Redesigning an antibody interface against CdiI

The target is CdiI, from Gammaproteobacteria: MRYPCPCCGYLTFDEEPCGTYEICPVCYWEDDIAQNKDPDYDGGANGISLNNAKENFFKYGAIKREFLKNVRKPLDDESL

The starting binder is an antibody Fv: VH: QVQLQESGPGLVKPSQTLSLTCSFSGFSMSSSGTVVGWIRQPSGKGLEWLAYILYTGATYYNPSLKSRLTISKDTSKNQVSLKITSVTAADTAVYFCARFPPFYIKYWGQGTLVTVSS VL: DIQMTQSTSSLSASVGDRVTITCRASQRVDDKLAWYQQKPGKAVKLLIYYASRLKSGVPSRFSGSGSGTDYTLTISSLQQEDFATYFCQQGYTTAWTFGQGTKLEIK

Co-folded model of the target and the binder:
Amino acid sequence: MRYPCPCCGYLTFDEEPCGTYEICPVCYWEDDIAQNKDPDYDGGANGISLNNAKENFFKYGAIKREFLKNVRKPLDDESL
Amino acid sequence: QVQLQESGPGLVKPSQTLSLTCSFSGFSMSSSGTVVGWIRQPSGKGLEWLAYILYTGATYYNPSLKSRLTISKDTSKNQVSLKITSVTAADTAVYFCARFPPFYIKYWGQGTLVTVSS
Amino acid sequence: DIQMTQSTSSLSASVGDRVTITCRASQRVDDKLAWYQQKPGKAVKLLIYYASRLKSGVPSRFSGSGSGTDYTLTISSLQQEDFATYFCQQGYTTAWTFGQGTKLEIK
């Protein structure tokens, strides 16, 4: 069973994202429990808040522009 | 099954405000990645994007119409609404609600015709 | 805004023909390019997204190609049900824009 990424919503996580520190291959969000609990916290593993990362992903396809080279397009079976 | 259904007034008089509601099912407005928005098509003409609203509450508007548009959501009802102020005959169109993955439109409603006429 | 131009507004063809519809962007849109089909009385349908990726359930006679500013939709062997209006769309910027459409008609 795959689980949705907290940032982009694509089914890219093998485990429920509750602080696993896995990195989403589609948007590059690292699953940080502090940022999951406080979506406005811009510290933690990602250095950008969850809420800002969500908007950036919609705009250009990654949590930050510097990570555009690190991500891939979602697969058909990763859509909800 | 993803479904989106537009609801609108059918007929609106010039200078009034046009209000549209999109009710949808098969996904939640609270889910990560959810974006819902509006496109219109005047009779026999092309498609024009109007606005979309993200599950985060962020809103984006077509710059040519921005001063007259307001998009909002009601997450608990799975509804998104659009208002267009100061309407004229140029606002006569079929209005579509749609779900927007990044970069493209995946699901479209059937559309609702709105006519602006005295 | 990025202007999307479909230079041909109407195109006549026969069943079995290979048909190409073009779309040009006023600046780079890379692979943030989609194609839609619209028939009277029917919901608008997504055909192609990411410039060349076929949506599941769309017949394989449809294909998309192009990069940068120049894009094409190809129907390899036209069927009766393919007579419709086709629109391109860019999603490269947050202000999404459409081409004006190409109506494909029976010759």

The site spans helical residues, including K54, E55 and F58, and loop residues around P6 and K73, with the acidic D76 nearby. The heavy chain (HC) covers P6 and the surface around F58, while the light chain (LC) reaches K73, P74 and D76 and also touches F58 and K59. Binder residues carry an HC or LC label, and unlabelled residues belong to CdiI. Numbering runs sequentially along each chain, without an antibody numbering scheme.

All structures and outcomes here come from prediction rather than measurement. Each variant is built on the best design so far, the baseline, and compared with it.

Q: LC R53, in CDR-L2, lies against K73 and hydrogen bonds to the backbone of P74. What does LC R53K do?

A: The variant is about level by the score, so the baseline stays. The lysine trades those contacts for a salt bridge with D76, apparently an even exchange.

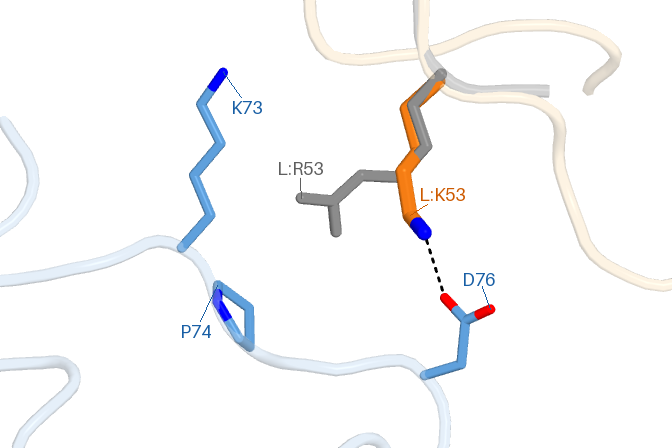
LC R53K beside K73, P74 and D76, with the old side chain in gray, the new one in orange and target residues in blue. Here and below, any dashes link polar atoms that lie close in one sampled model; some don't hold up in repeat predictions, and the text doesn't count them.

Q: In CDR-H2, HC L54 rests on E55 and F58, while HC Y55 touches K54 and hydrogen bonds to the C7 backbone. How does HC L54H/Y55W fare?

A: It comes out far behind in the prediction. No reliable pose emerges, so there are no new contacts to explain the result, and neither change can be singled out.

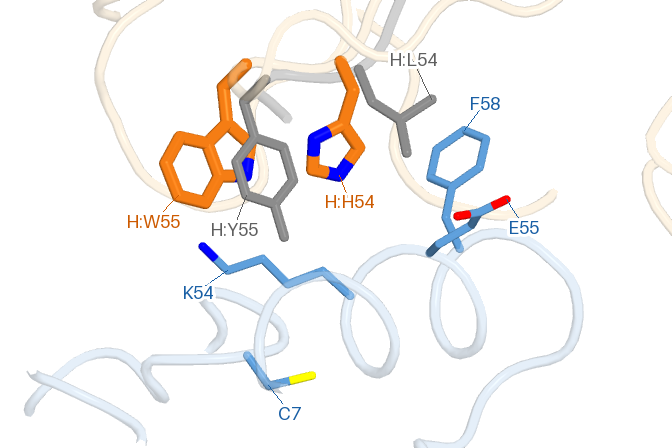
HC L54H/Y55W with target C7, K54, E55 and F58.

Q: HC S32, in CDR-H1, hydrogen bonds to the backbone of P6. What happens when it changes along with the leucine on E55 and F58, in HC S32V/L54K?

A: This variant is predicted to bind far more weakly, and its placement is also uncertain. A charged lysine may be a poor neighbor for the F58 ring, but that is a guess from chemistry.

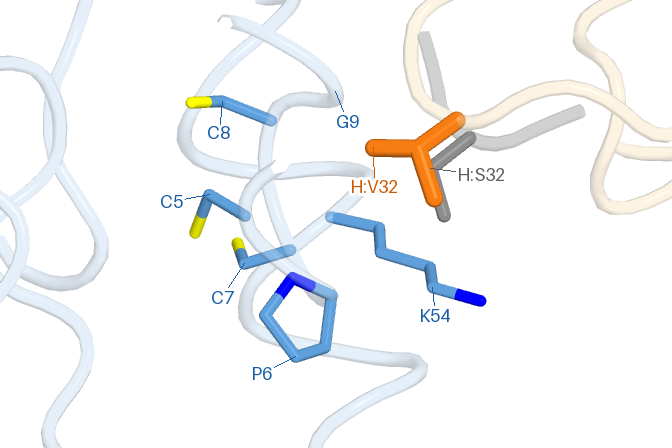
HC S32V, laid onto the earlier design's pose, with target C5 through G9 and K54.

Q: LC L33, in CDR-L1, has no lasting contact with the target, and LC W96, in CDR-L3, sits against F58. What about LC L33F/W96Y?

A: The pair is superior by the score and becomes the baseline. LC F33 makes no stable target contact either, and LC Y96 only grazes F58, so the contacts do not explain the gain. Packing within the antibody might contribute.

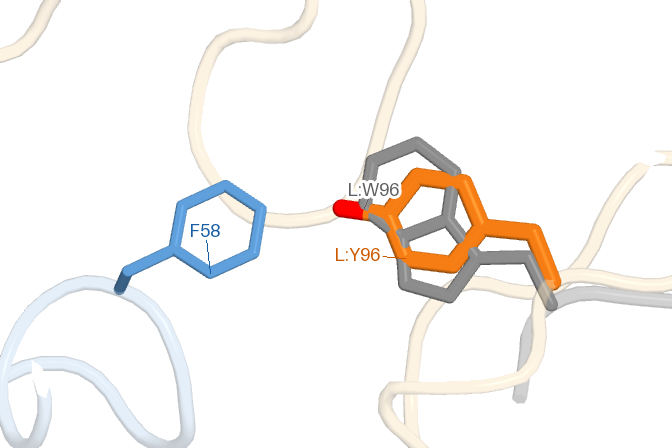
LC W96Y beside target F58.

Q: HC Y60, in CDR-H2, hydrogen bonds to E55 and leans on K59, while HC F100, in CDR-H3, just brushes F58. Where does HC Y60R/F100Y land?

A: Far behind the baseline in the prediction. HC Y100 and LC T94 now pack against F58, but the arginine finds no consistent partner. Losing the tyrosine's contacts is a likely cost, and a positive charge near K59 may add to it, although the two changes are not tested separately.

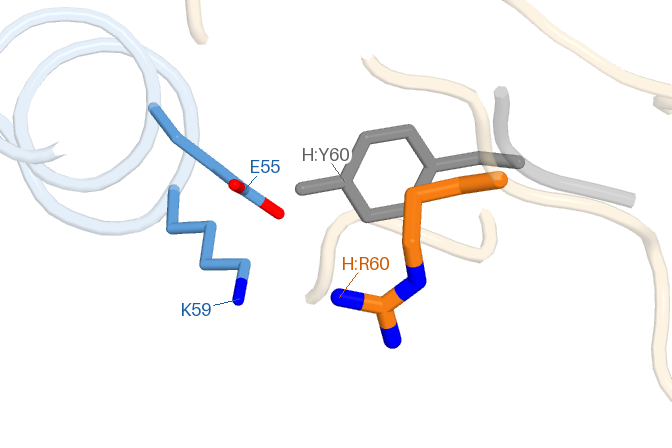
HC Y60R with target E55 and K59.

Q: LC D31, in CDR-L1, lies against K73 and forms a salt bridge with it. What is the effect of LC D31S?

A: Predicted binding is weaker. The short, neutral serine scarcely reaches K73. Because this change stands alone, it is good evidence that the charge pair contributes.

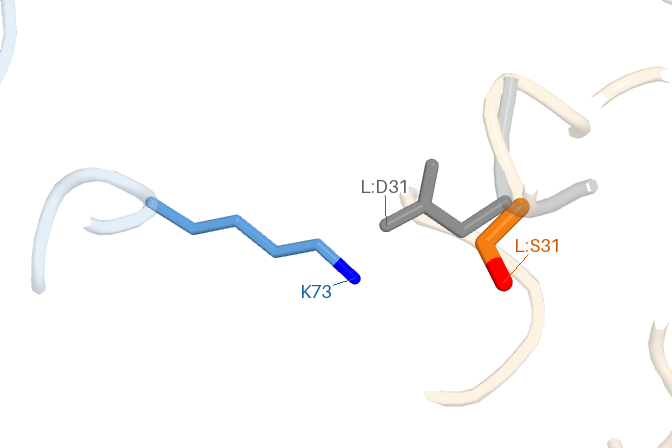
LC D31S beside target K73.

Q: HC S32T adds a methyl group to the serine that bonds to the P6 backbone. How does it compare?

A: It comes out ahead in the prediction and is carried forward. The threonine gives up the hydrogen bond and settles against C8 and G9, while HC L54 loses touch with E55. Close packing on this loop seems to be worth more than that bond.

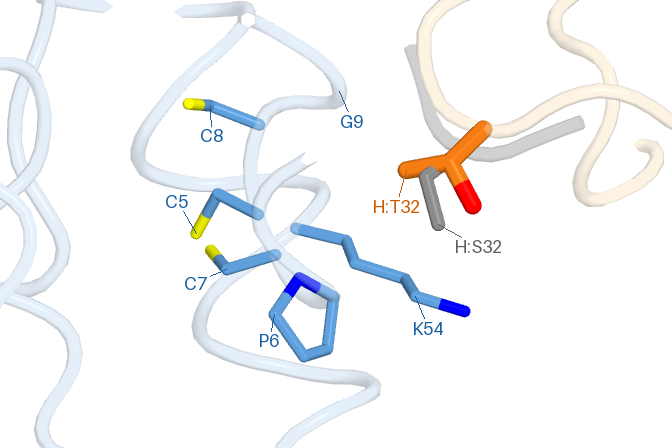
HC S32T with target C5 through G9 and K54.

Q: HC F103, in CDR-H3, covers target Y60 and G61, and the framework residue LC Y49 hydrogen bonds to D76. What comes of HC F103L/LC Y49H?

A: The result is far inferior by the score. Neither new side chain holds a contact, HC P102 comes off F58, and LC R53 loses a salt bridge it makes with D76 in the baseline. Both replacements are smaller and may fall short of their partners.

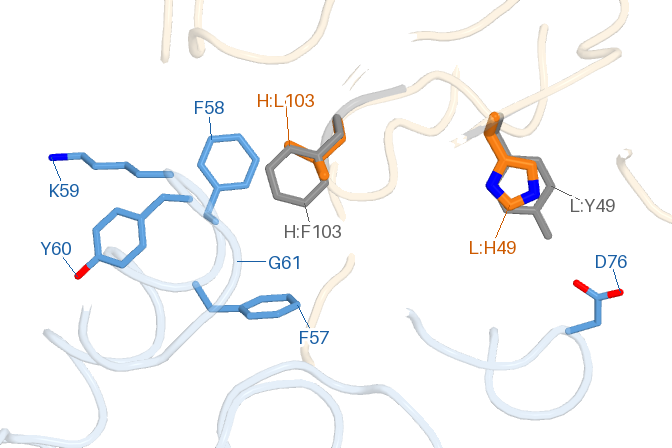
HC F103L/LC Y49H with target F57 through G61 and D76.

Q: LC D31 pairs with K73, and LC Y50, in CDR-L2, lies across K73 and P74. What if the acid changes position, in LC D31Q/Y50D?

A: The variant falls behind in the prediction. LC Q31 has no steady partner, and LC Y49 loses its bond to D76. LC D50 touches K73, as LC R53 now does, but forms no salt bridge. An acid probably needs the right geometry to pair with this lysine.

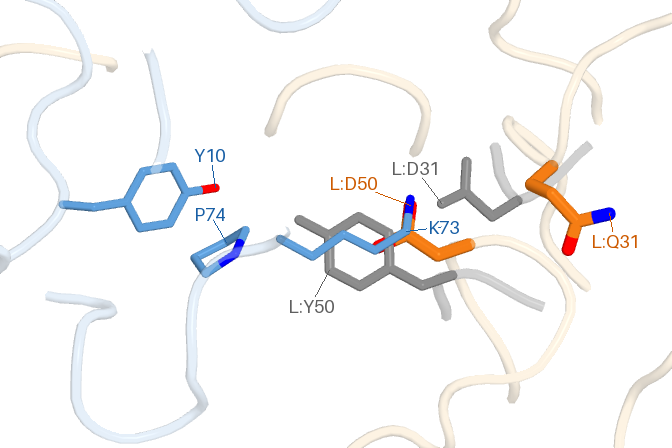
LC D31Q/Y50D with target Y10, K73 and P74.

Q: HC T56, in CDR-H2, touches K54, and LC Y49 bonds to D76. What does removing both hydroxyls, with HC T56V/LC Y49F, do?

A: The design is predicted to bind more weakly. The valine still meets K54, but the phenylalanine only skims D76. HC L54 regains E55 and HC K106 bonds to the L80 backbone, without making up the difference. The missing bond to D76 is the likelier cause, though it is not isolated.

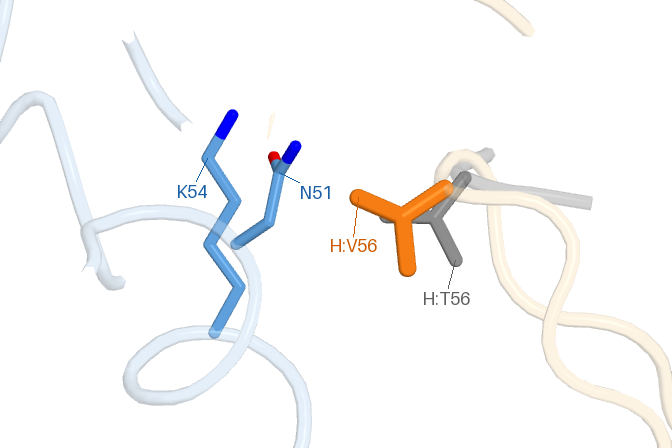
HC T56V with target N51 and K54.

Q: In the current baseline, HC L54 rests on F58 and HC Y55 on K54. How does HC L54Y/Y55A perform?

A: By the score, it is much inferior. HC Y54 contacts E55 and F58, while the alanine loses K54. Elsewhere, HC T32 meets P6, HC Y60 bonds to K59 and HC F100 packs against F58. Added contacts need not help: leaving K54 or fitting a bulky ring beside F58 may cost more than they return.

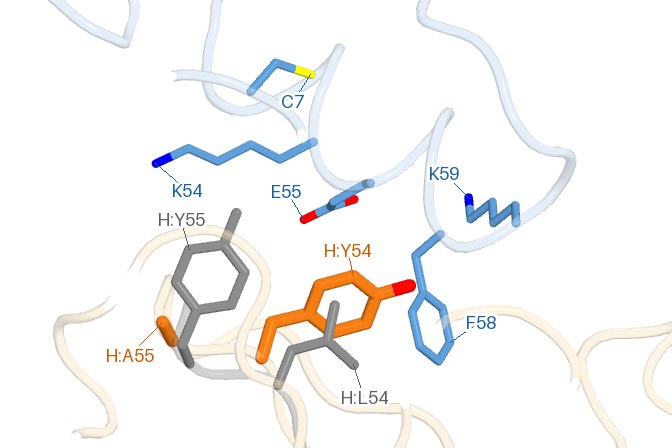
HC L54Y/Y55A with target C7, K54, E55, F58 and K59.

Q: HC F103I replaces the ring over target Y60 and G61 with a branched hydrophobic side chain. What follows?

A: Binding is predicted to be much weaker. The isoleucine keeps no stable contact, and HC P102 loses both F57 and F58, although HC K106 gains a bond to the L80 backbone. Hydrophobicity alone seems insufficient. The flat ring probably fits over the glycine and helps seat the neighboring proline.

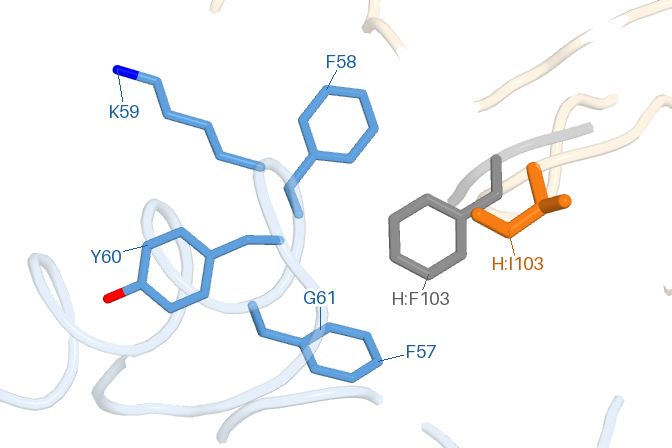
HC F103I with target F57 through G61.

Q: HC T32 sits against C8 and G9, and HC Y55 against K54. What does HC T32K/Y55F give?

A: It ends up far behind in the prediction. The lysine shifts to P6, the phenylalanine stays on K54 and HC L54 regains E55, so the contacts offer little explanation. A long, positive side chain may be unwelcome near K54.

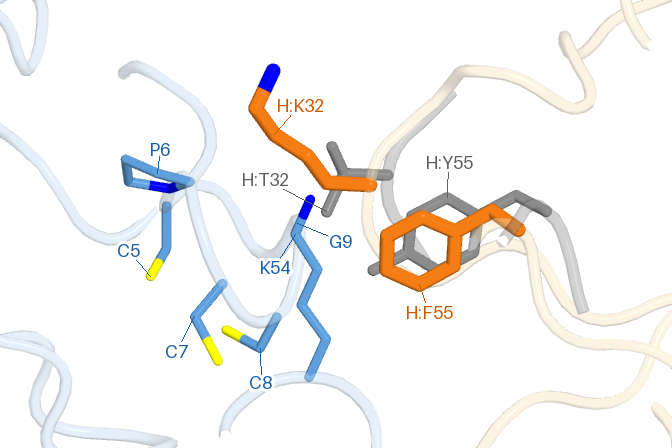
HC T32K/Y55F with target C5 through G9 and K54.

Q: HC L54 touches F58, and HC F103 touches target Y60 and G61. How does HC L54F/F103S turn out?

A: It is far inferior by the score, and no dependable pose is found. Losing the CDR-H3 ring could be enough, given the result for HC F103I, but HC L54F may contribute too.

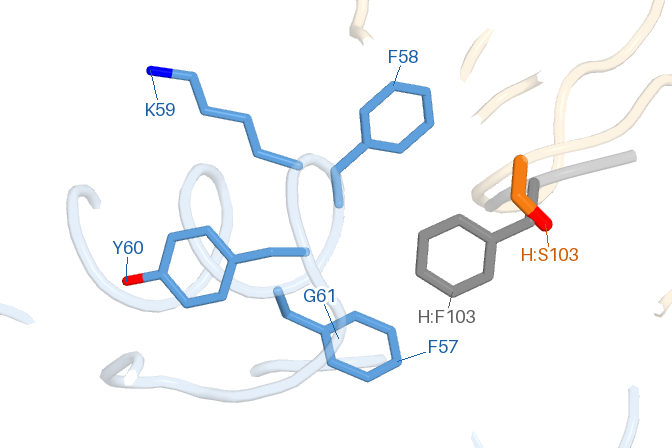
HC F103S with target F57 through G61.

Q: HC T32A/Y55D shortens the side chain on C8 and G9 and replaces the ring on K54 with an acid. What is the result?

A: This variant is predicted to bind more tightly and becomes the baseline. HC A32 packs against P6, and HC D55 keeps the contact with K54 while adding a salt bridge. HC L54 reaches E55, HC T56 reaches N51 and HC K106 bonds to S79. LC D31 loses its packing on K73 but keeps the salt bridge. The new charge pair is a plausible reason for the gain, though the alanine may share the credit.

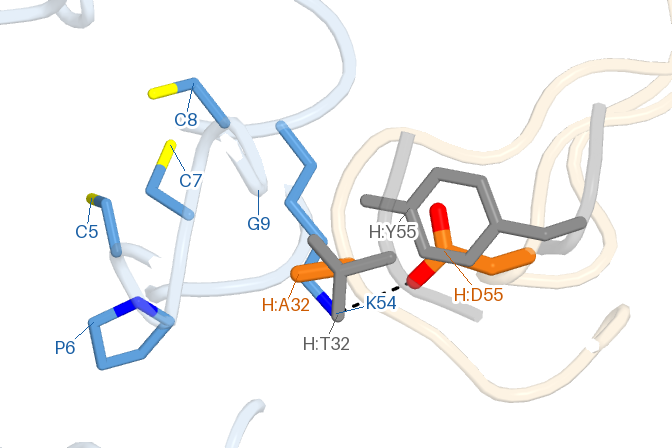
HC T32A/Y55D with target C5 through G9 and K54.

The best design overall carries HC S32A/Y55D and LC L33F/W96Y. It comes out far ahead of the start in the prediction, with a confidently modelled interface.

Its sequence is: VH: QVQLQESGPGLVKPSQTLSLTCSFSGFSMSSAGTVVGWIRQPSGKGLEWLAYILDTGATYYNPSLKSRLTISKDTSKNQVSLKITSVTAADTAVYFCARFPPFYIKYWGQGTLVTVSS VL: DIQMTQSTSSLSASVGDRVTITCRASQRVDDKFAWYQQKPGKAVKLLIYYASRLKSGVPSRFSGSGSGTDYTLTISSLQQEDFATYFCQQGYTTAYTFGQGTKLEIK

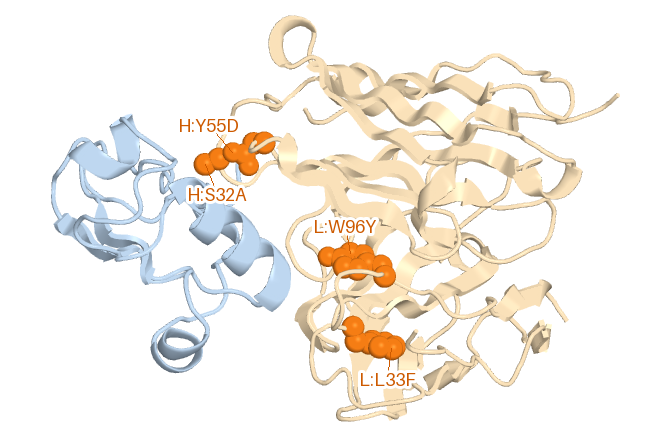
The whole final complex, with CdiI in pale blue, the binder in pale orange and the side chains that differ from the start as orange spheres.

So what does CdiI want from a binder? The predictions favor a hydrophobic center around F58, built from HC V35, HC Y52, HC L54, HC F100 and HC P102, with the aromatic ring of HC F103 over target Y60 and G61. Around that center, they favor acids facing lysines, with HC D55 at K54 and LC D31 at K73, and tyrosines bonding to acids, with HC Y60 at E55 and LC Y49 at D76. A compact residue such as alanine or threonine suits HC position 32, and either arginine or lysine serves at LC position 53.

The clearest things to avoid, each backed by a single change, are losing the ring at HC F103 and removing the charge at LC D31. The predictions also disfavor replacing HC L54, HC Y60, LC Y49 or LC Y50, and placing lysine at HC position 32, but that advice is less certain because it rests entirely on paired changes.